The target is a bacterial ABM domain-containing protein.

Target sequence: MTVSVLLEGTLKDGERDGFTALLTEKFKLTKTFDGFQTIDLTYNVEDPNNWVITELWDSKEDYEKYLKFRQEDGTLDDVASVCASGPSVRIFDIVDTSS

Starting antibody Fv, with heavy and light chains each numbered sequentially: VH: QVQLTESGPGLVAPSQSLSITCTVSGFSLTSLSVHWVRQPPGKGLEWLVVIGWGGLTNYNSALKSRLSISKDNSKSQVFLKMNSLQTDDTAMYYCARLSFLDYWGQGTTLTVSS VL: DIELTQSPATLSVTPGDSVSLSCRASQSVDSRLHWYQQKSHESPRLLIKYASVLESGIPSRFSGSGSGTDFTLSINSVETEDFGMYFCQQNLNYPTTFGGGTKLEIK

Predicted complex (target, then binder):
Amino acid sequence: MTVSVLLEGTLKDGERDGFTALLTEKFKLTKTFDGFQTIDLTYNVEDPNNWVITELWDSKEDYEKYLKFRQEDGTLDDVASVCASGPSVRIFDIVDTSS
Amino acid sequence: QVQLTESGPGLVAPSQSLSITCTVSGFSLTSLSVHWVRQPPGKGLEWLVVIGWGGLTNYNSALKSRLSISKDNSKSQVFLKMNSLQTDDTAMYYCARLSFLDYWGQGTTLTVSS
Amino acid sequence: DIELTQSPATLSVTPGDSVSLSCRASQSVDSRLHWYQQKSHESPRLLIKYASVLESGIPSRFSGSGSGTDFTLSINSVETEDFGMYFCQQNLNYPTTFGGGTKLEIK
């Protein structure tokens, strides 16, 4: 079942350009993973250091395989090191509200 | 302020099991990884295991059959278990955070002896 | 596993000397190479992350350089508080590994 993923945090001052560049590069490989659907890096319009990555994956299991890969390559710790708060991840079931 | 503190049994007999707890403060286990590293007396450092902020683990393959790691996010505690202890497991055991290990605990000594 | 070889094993110096410590990796670790100081009876302390980024609170006499397989930790004008062990660590691949260390001691 497709899941929605919210990964969020707030950067330390001065880290935004480097963070955007890091994720721009990392997302190239992300898009090739089994079960990947979409990924967007967003910044809060009222707090430019506050970020959310919104994602869609075919299943929780597919997302967790991907997350393990990013732990192994050091990306998760690189992300955490530039945050003043977070990161945190939440995984949601999608309810069909179309119609 | 960031702090990590190890606690363990100190002295254990060969073939027994070890349980060591790392208690953290100043950061959340839901946001940062914690690693275990050991140092035999007078020797270098050996990485043992990590538990990531999402709960995913990686083990040093040389020790994987004897190690397990878990955590309790609400208690800010990380637990290391090591089975089938031998005298060469005698070392200082440290917990540290992030993969570039920016903060370390003071360590807890494990002596494996009859 | 990526092997890290540190040299020299021991450096004997007088306070005020400038020194360089070497760490060589068995294969490229890009810039994922970190340096630690460990004084007697203390835990390791992070000095330099990502080969060249000075950790907050570390004196500016410490610096790091290199990428790929060859890395250097430099201490400009060694102070008495700098004597102890120095380790390098790579975190490009698991298992993350450490060098054998360099002892910096008073001449």

All structures and binding effects described here are predicted by computation, not measured in a laboratory.

Is this binder improved by heavy Leu98Phe + Ser99Leu?

Prediction: It appears not; binding worsens sharply. In the parent sequence, both CDR-H3 residues rest against target Asp77, and heavy Ser99 hydrogen-bonds to it. The variant cannot be placed reliably on the target. Larger, oily side chains may suit this acidic spot poorly, though either swap could be responsible.

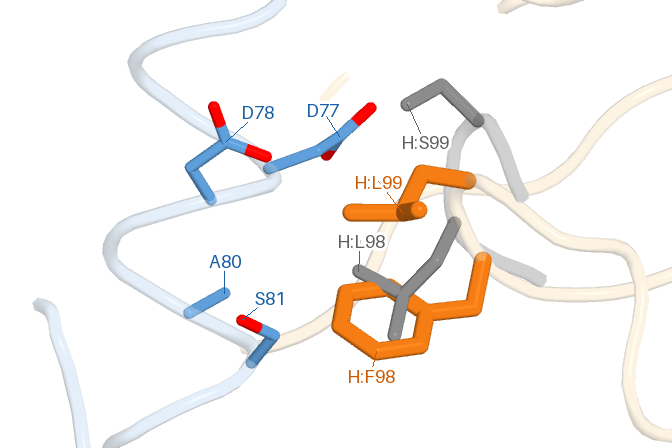
Heavy Leu98Phe + Ser99Leu near target Asp77, Asp78, Ala80 and Ser81, with old side chains gray, new ones orange and target residues blue. Only one of the repeated predictions is pictured each time, with dashes for its possible hydrogen bonds; only those that persist from model to model count as bonds in the text.

Is heavy Leu56Arg + light Arg32Glu bad news for binding?

Prediction: Yes, binding suffers badly, and no dependable pose emerges. Heavy Leu56 in CDR-H2 lies against target Leu67 and Lys68, while light Arg32 in CDR-L1 forms a salt bridge with target Asp78. Each swap would bring like charges together, a plausible cause of the loss.

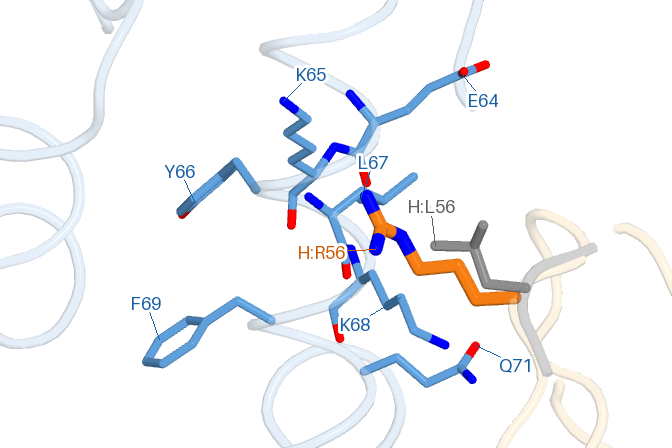
Heavy Leu56Arg near target Leu67, Lys68 and Gln71, with the variant laid onto the parent's pose.

Does heavy Ser33Asn + Phe100Tyr gain affinity?

Prediction: No, affinity falls steeply. Heavy Ser33 in CDR-H1 hydrogen-bonds to target Asp77, and heavy Phe100 in CDR-H3 touches target Ser81. Both replacements are modestly larger and might not fit, but the variant's position is too uncertain to tell.

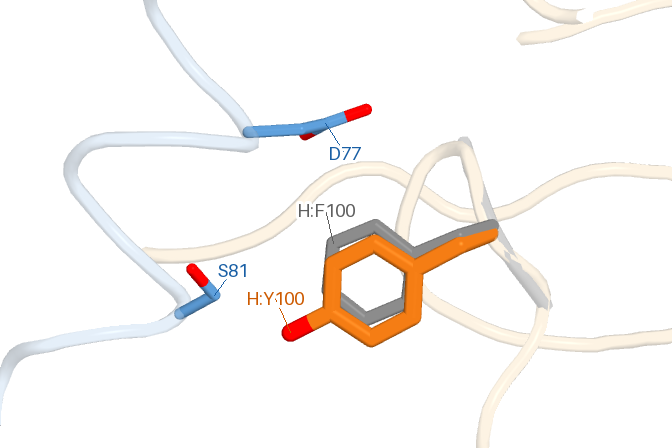
Heavy Phe100Tyr near target Asp77 and Ser81, with the variant laid onto the parent's pose.

Is the binder improved by heavy Leu56Gln + Ser99His?

Prediction: It appears not; binding hardly changes, and the parent sequence stays. Heavy Gln56 still lies along target Leu67 and Lys68, and touches Gln71 instead of bonding to it. Heavy His99 keeps the backbone hydrogen bond to target Asp77 and trades serine's side-chain bond for one to Asp78. Heavy Asn58 loses its bond to target Gln71. Gains and losses may roughly cancel.

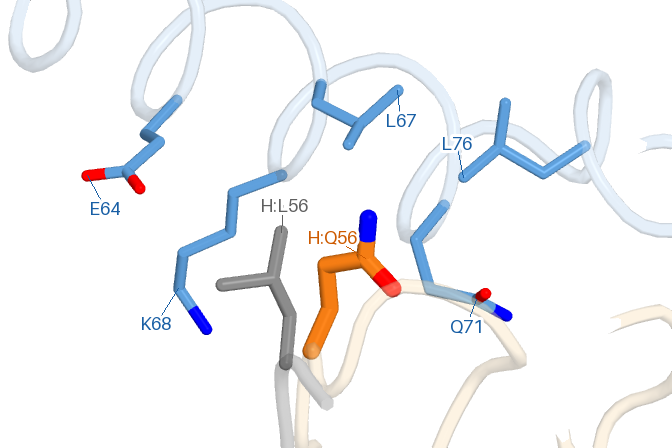
Heavy Leu56Gln beside target Leu67, Lys68 and Gln71.

Does heavy Ser33Val + light Tyr94Trp spell trouble for binding?

Prediction: Yes, binding suffers greatly, with no trustworthy pose. Valine lacks the hydroxyl that heavy Ser33 offers target Asp77. Light Tyr94 in CDR-L3 leans on target Glu72, where tryptophan would need more room. Either change could matter.

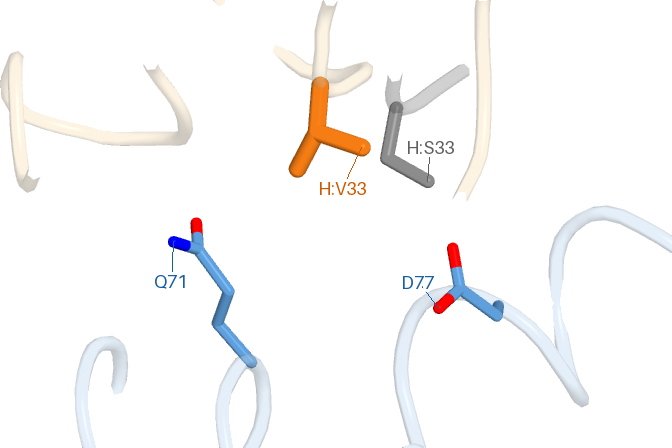
Heavy Ser33Val near target Gln71 and Asp77.

Is heavy Leu56Gln + Ser99Arg a gain-of-affinity pair?

Prediction: No, it greatly reduces affinity, and the binding position becomes uncertain. Heavy Gln56 was tolerated alongside His99, which points to heavy Arg99. A positive charge looks attractive near target Asp77 and Asp78, but arginine may be too long for the space serine occupies.

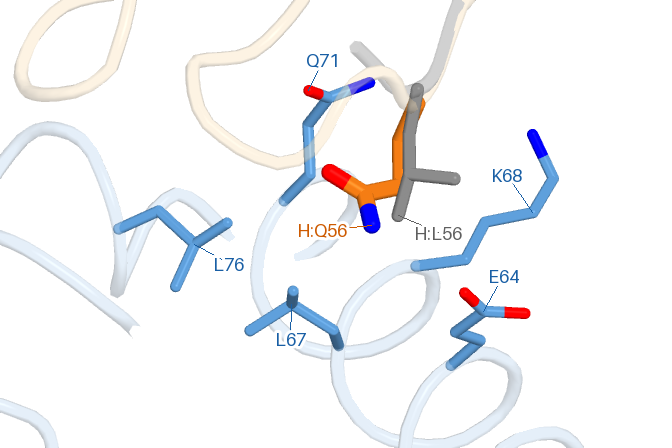
Heavy Leu56Gln near target Leu67, Lys68 and Gln71.

Is the binder improved by heavy Gly52Tyr + light Arg32Ser?

Prediction: It appears not; binding is far weaker and the pose unresolved. Heavy Gly52 in CDR-H2 only grazes target Gln71, which need not mean there is room for a ring. Light Ser32 also cannot form arginine's salt bridge with target Asp78.

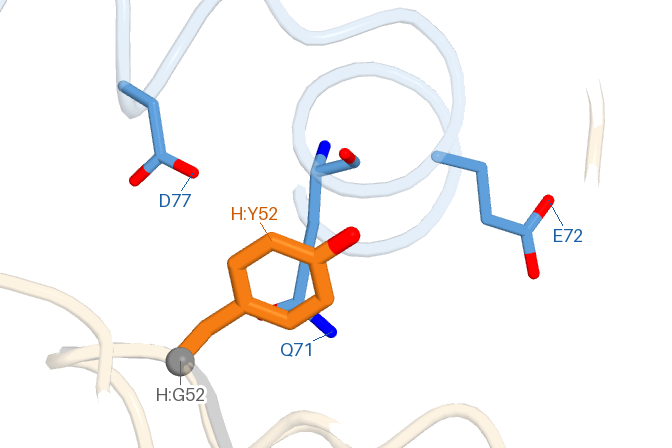
Heavy Gly52Tyr near target Gln71, Glu72 and Asp77, with the variant laid onto the parent's pose.

Is heavy Ser33Pro + Asn58Phe bad news for binding?

Prediction: Yes, binding drops heavily, and no clear arrangement is found. Heavy Ser33 hydrogen-bonds to target Asp77, and heavy Asn58 in CDR-H2 to target Gln71 and Glu72. Neither new side chain can make such bonds, and proline may also distort its loop.

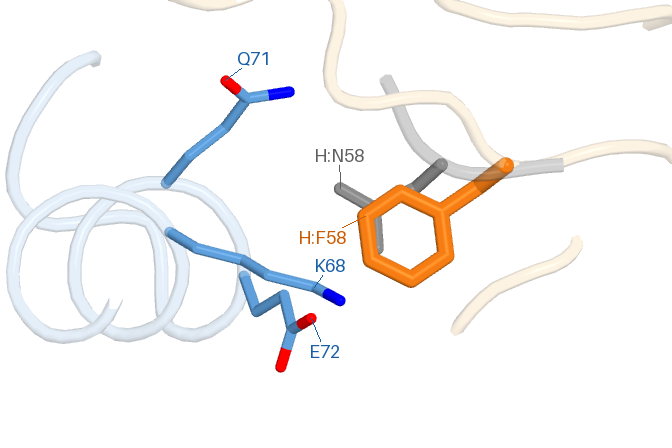
Heavy Asn58Phe near target Lys68, Gln71 and Glu72.

Is heavy Asn58Gln a gain-of-affinity swap?

Prediction: No, it reduces affinity and leaves the pose in doubt. Glutamine keeps the amide that asparagine presents to target Gln71 and Glu72, but carries it a carbon farther out. This lone swap suggests that reach matters here as well as polarity.

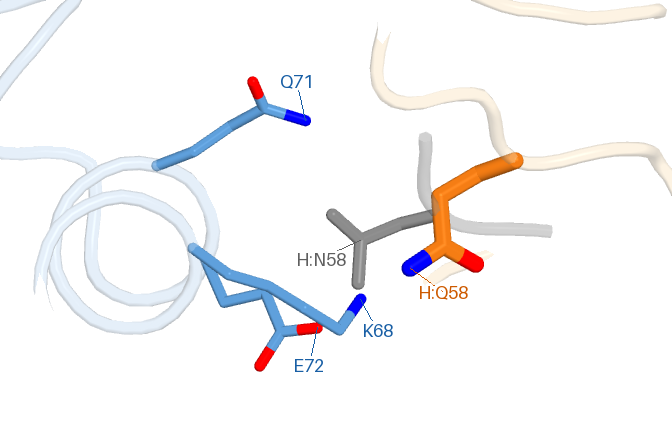
Heavy Asn58Gln near target Lys68, Gln71 and Glu72.

Is the binder improved by heavy Thr57Ile + light Arg32Glu?

Prediction: It appears not; binding worsens markedly, without a reliable pose. Heavy Thr57 in CDR-H2 bonds to target Lys68 through its backbone, which isoleucine could in principle do too. Light Glu32 is the likelier culprit, since it would repel target Asp78, but it is not tested alone.

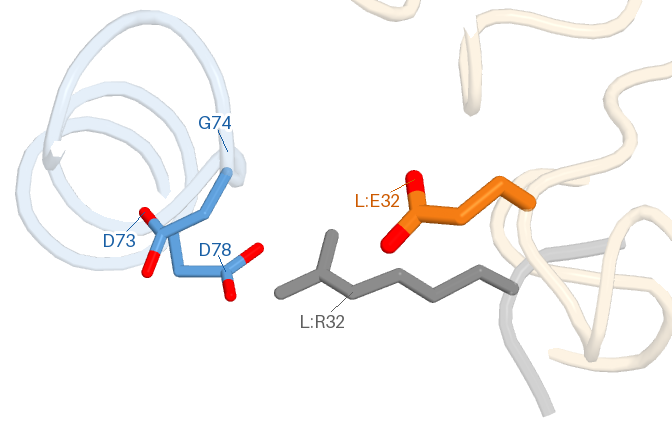
Light Arg32Glu near target Asp73, Gly74 and Asp78.

Does heavy Ser31Met + light Arg32Asn hurt binding?

Prediction: Yes, severely, and the variant finds no convincing placement. Heavy Ser31 in CDR-H1 sits against a target loop at Gly86 and hydrogen-bonds to the backbone of Pro87. Methionine is longer and has no hydroxyl, while light Asn32 gives up the charge that pairs with target Asp78.

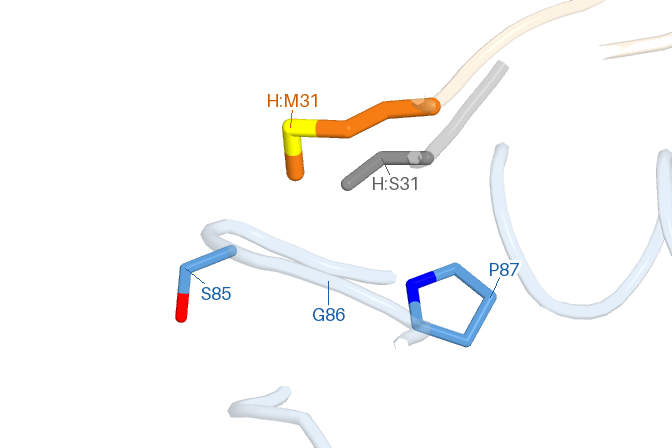
Heavy Ser31Met near target Ser85, Gly86 and Pro87.

Does heavy Leu32Thr + Ser33His raise affinity?

Prediction: No, affinity is much lower and the pose unsettled. Heavy Leu32 in CDR-H1 contacts target Ala80, and threonine would offer less hydrophobic surface. Next door, histidine may crowd target Asp77 where serine fits.

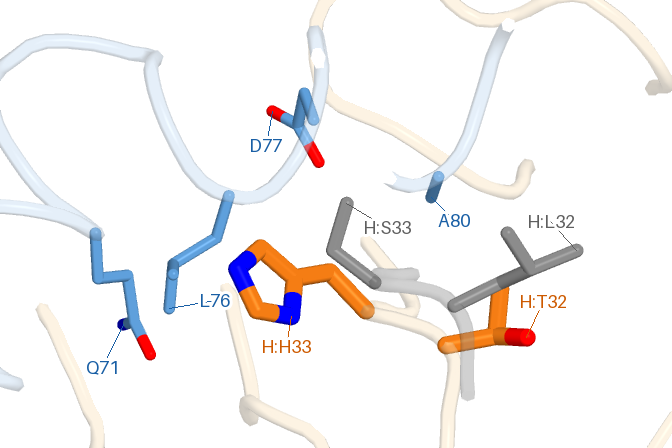
Heavy Leu32Thr + Ser33His near target Gln71, Leu76, Asp77 and Ala80.

Is the binder improved by heavy Ser33Asn + Gly52Leu?

Prediction: It appears not; binding deteriorates greatly, with no credible pose. Both swaps enlarge small residues, one facing target Asp77 and the other Gln71. Crowding would fit the earlier results at these positions, although neither is changed alone.

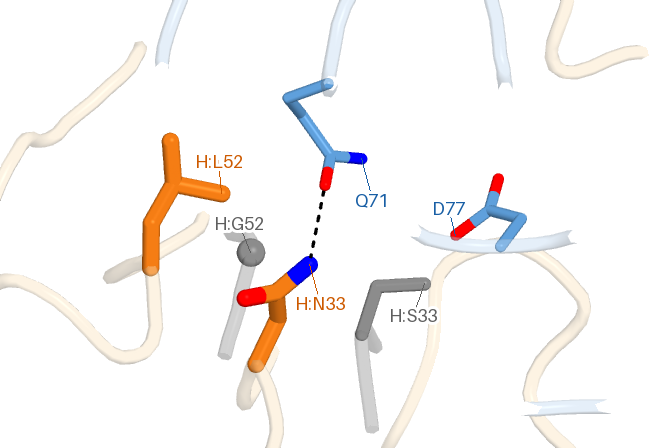
Heavy Ser33Asn + Gly52Leu near target Gln71 and Asp77.

Is heavy Gly54Gln bad news for binding?

Prediction: No, good news: binding rises, and this variant becomes the parent sequence. Heavy Gly54 in CDR-H2 has no lasting contact with the target. Glutamine reaches target Leu67 on a helix and Val89 on a strand, probably covering hydrophobic surface that glycine leaves open. The gain comes even though heavy Asn58 loses its bond to target Gln71.

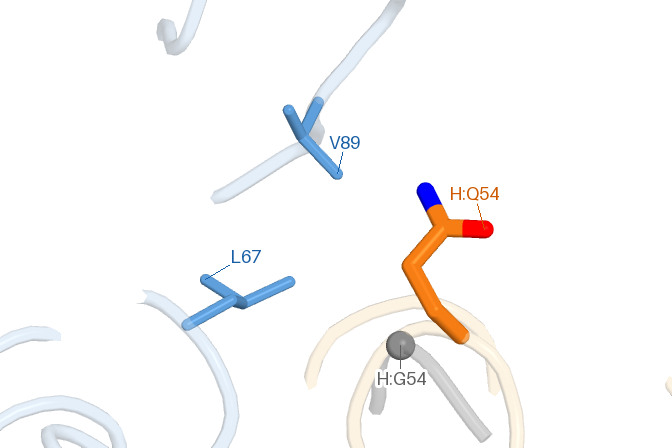
Heavy Gly54Gln beside target Leu67 and Val89.

Is heavy Ser31Arg a gain-of-affinity swap?

Prediction: No, it reduces affinity. Serine touches target Pro87 and bonds to its backbone. Arginine instead bonds to the backbone of target Cys83, Ala84 and Gly86 and lies against Ser85 and Gly86, while heavy Asn58 gains a bond to target Glu72. These richer contacts do not explain the decline; immobilizing a long, charged side chain may cost more than they repay.

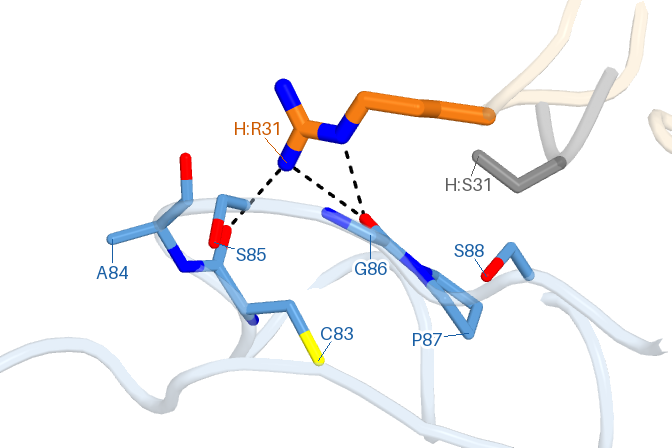
Heavy Ser31Arg beside the target stretch from Cys83 to Ser88.

Is the binder improved by heavy Ser31Thr + Ser99Gly?

Prediction: It appears so, and both swaps join the parent sequence. Heavy Thr31 rests on target Gly86, giving up serine's bond to Pro87. Heavy Gly99 keeps only the backbone bond to target Asp77. Elsewhere, heavy Trp53 gains contact with target Ser88 and heavy Asn58 bonds to Gln71 and Glu72, while heavy Leu56 stops leaning on Gln71. The binder may be settling into a better fit, but neither swap can be credited alone.

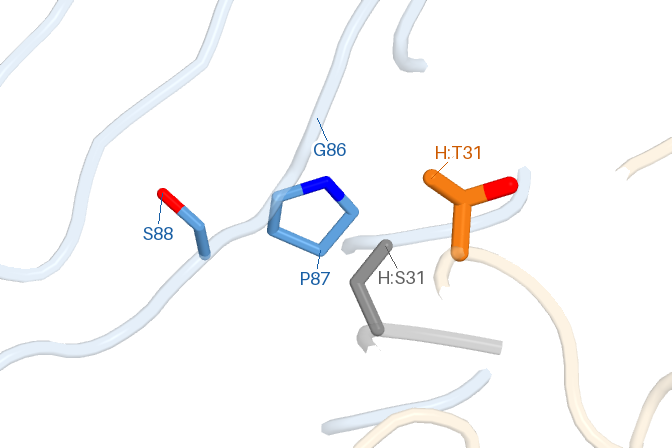
Heavy Ser31Thr beside target Gly86, Pro87 and Ser88.

Does heavy Trp53Leu + Asn58Thr spell trouble for binding?

Prediction: No, binding rises substantially, and both swaps are carried forward. Heavy Trp53 in CDR-H2 touches target Leu76, Pro87 and Ser88 and bonds to the Leu76 backbone. The smaller leucine nestles against target Leu67 and Leu76, a good hydrophobic match. Heavy Thr58 keeps asparagine's contact and hydrogen bond with target Glu72, but not the bond to Gln71.

Meanwhile, heavy Thr31 extends onto target Pro87 and Ser88, and heavy Gln54 bonds to target Glu64. Heavy Leu32 leaves target Ala80, and heavy Ser33 and Leu98 let go of Asp77. Removing the large ring may allow this reseating, though the two swaps are not separated.

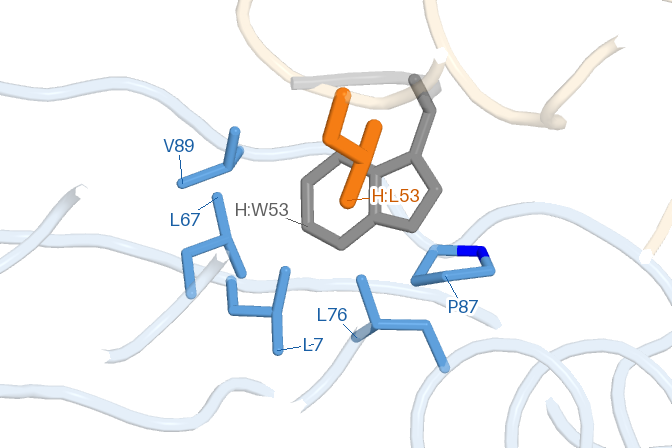
Heavy Trp53Leu among target Leu7, Leu67, Leu76, Pro87 and Val89, with the old binder laid onto the new pose.

Is heavy Phe100Asn a gain-of-affinity swap?

Prediction: No, affinity falls sharply, so phenylalanine stays. Its ring lies across target Asp77 and Ser81, whereas asparagine holds no steady contact. Heavy Thr31 also loses target Ser88, heavy Gln54 loses Glu64, and heavy Leu98 loses Ala80. Renewed contacts from heavy Leu32, Ser33 and Thr58 do not compensate. The ring seems to brace the interface, even though the surface beneath it is polar.

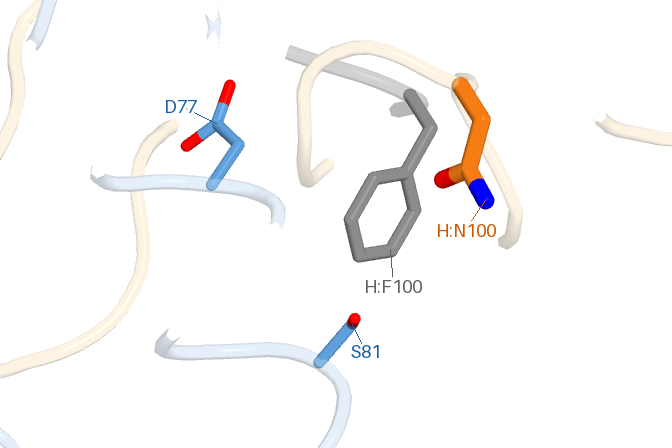
Heavy Phe100Asn near target Asp77 and Ser81.

The best design carries heavy Ser31Thr + Trp53Leu + Gly54Gln + Asn58Thr + Ser99Gly. It has a confidently modelled interface and is predicted to bind far better than the starting antibody.

Final sequence: VH: QVQLTESGPGLVAPSQSLSITCTVSGFSLTTLSVHWVRQPPGKGLEWLVVIGLQGLTTYNSALKSRLSISKDNSKSQVFLKMNSLQTDDTAMYYCARLGFLDYWGQGTTLTVSS VL: DIELTQSPATLSVTPGDSVSLSCRASQSVDSRLHWYQQKSHESPRLLIKYASVLESGIPSRFSGSGSGTDFTLSINSVETEDFGMYFCQQNLNYPTTFGGGTKLEIK

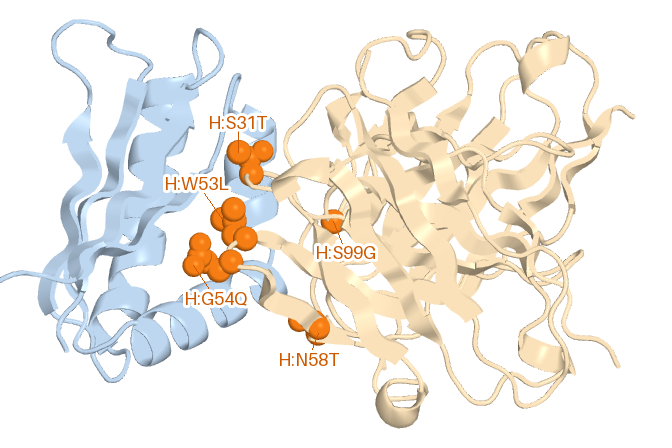
The final complex, with the target pale blue, the binder pale orange and the side chains that differ from the start shown as orange spheres.

For this target, the predictions favor covering the hydrophobic patch of Leu67, Leu76 and Val89 with medium-sized side chains: leucine at heavy 53, glutamine at heavy 54, which also reaches target Glu64, and leucine or possibly glutamine at heavy 56. They favor short polar residues such as threonine at heavy 31, against target Gly86 to Ser88, and at heavy 58, against target Glu72.

Around target Asp77, they favor phenylalanine at heavy 100 and a backbone hydrogen bond from heavy 99, where glycine suffices. Target Asp78 is held by light Arg32 and Tyr50. Keeping that arginine, and keeping heavy Ser33 and Gly52 small, looks prudent, although those positions are only tested in paired swaps.

The predictions argue against long side chains at heavy 31 and 58, arginine at heavy 99, like charges facing target Lys68 or Asp78, and trading the heavy 100 ring for a small polar group.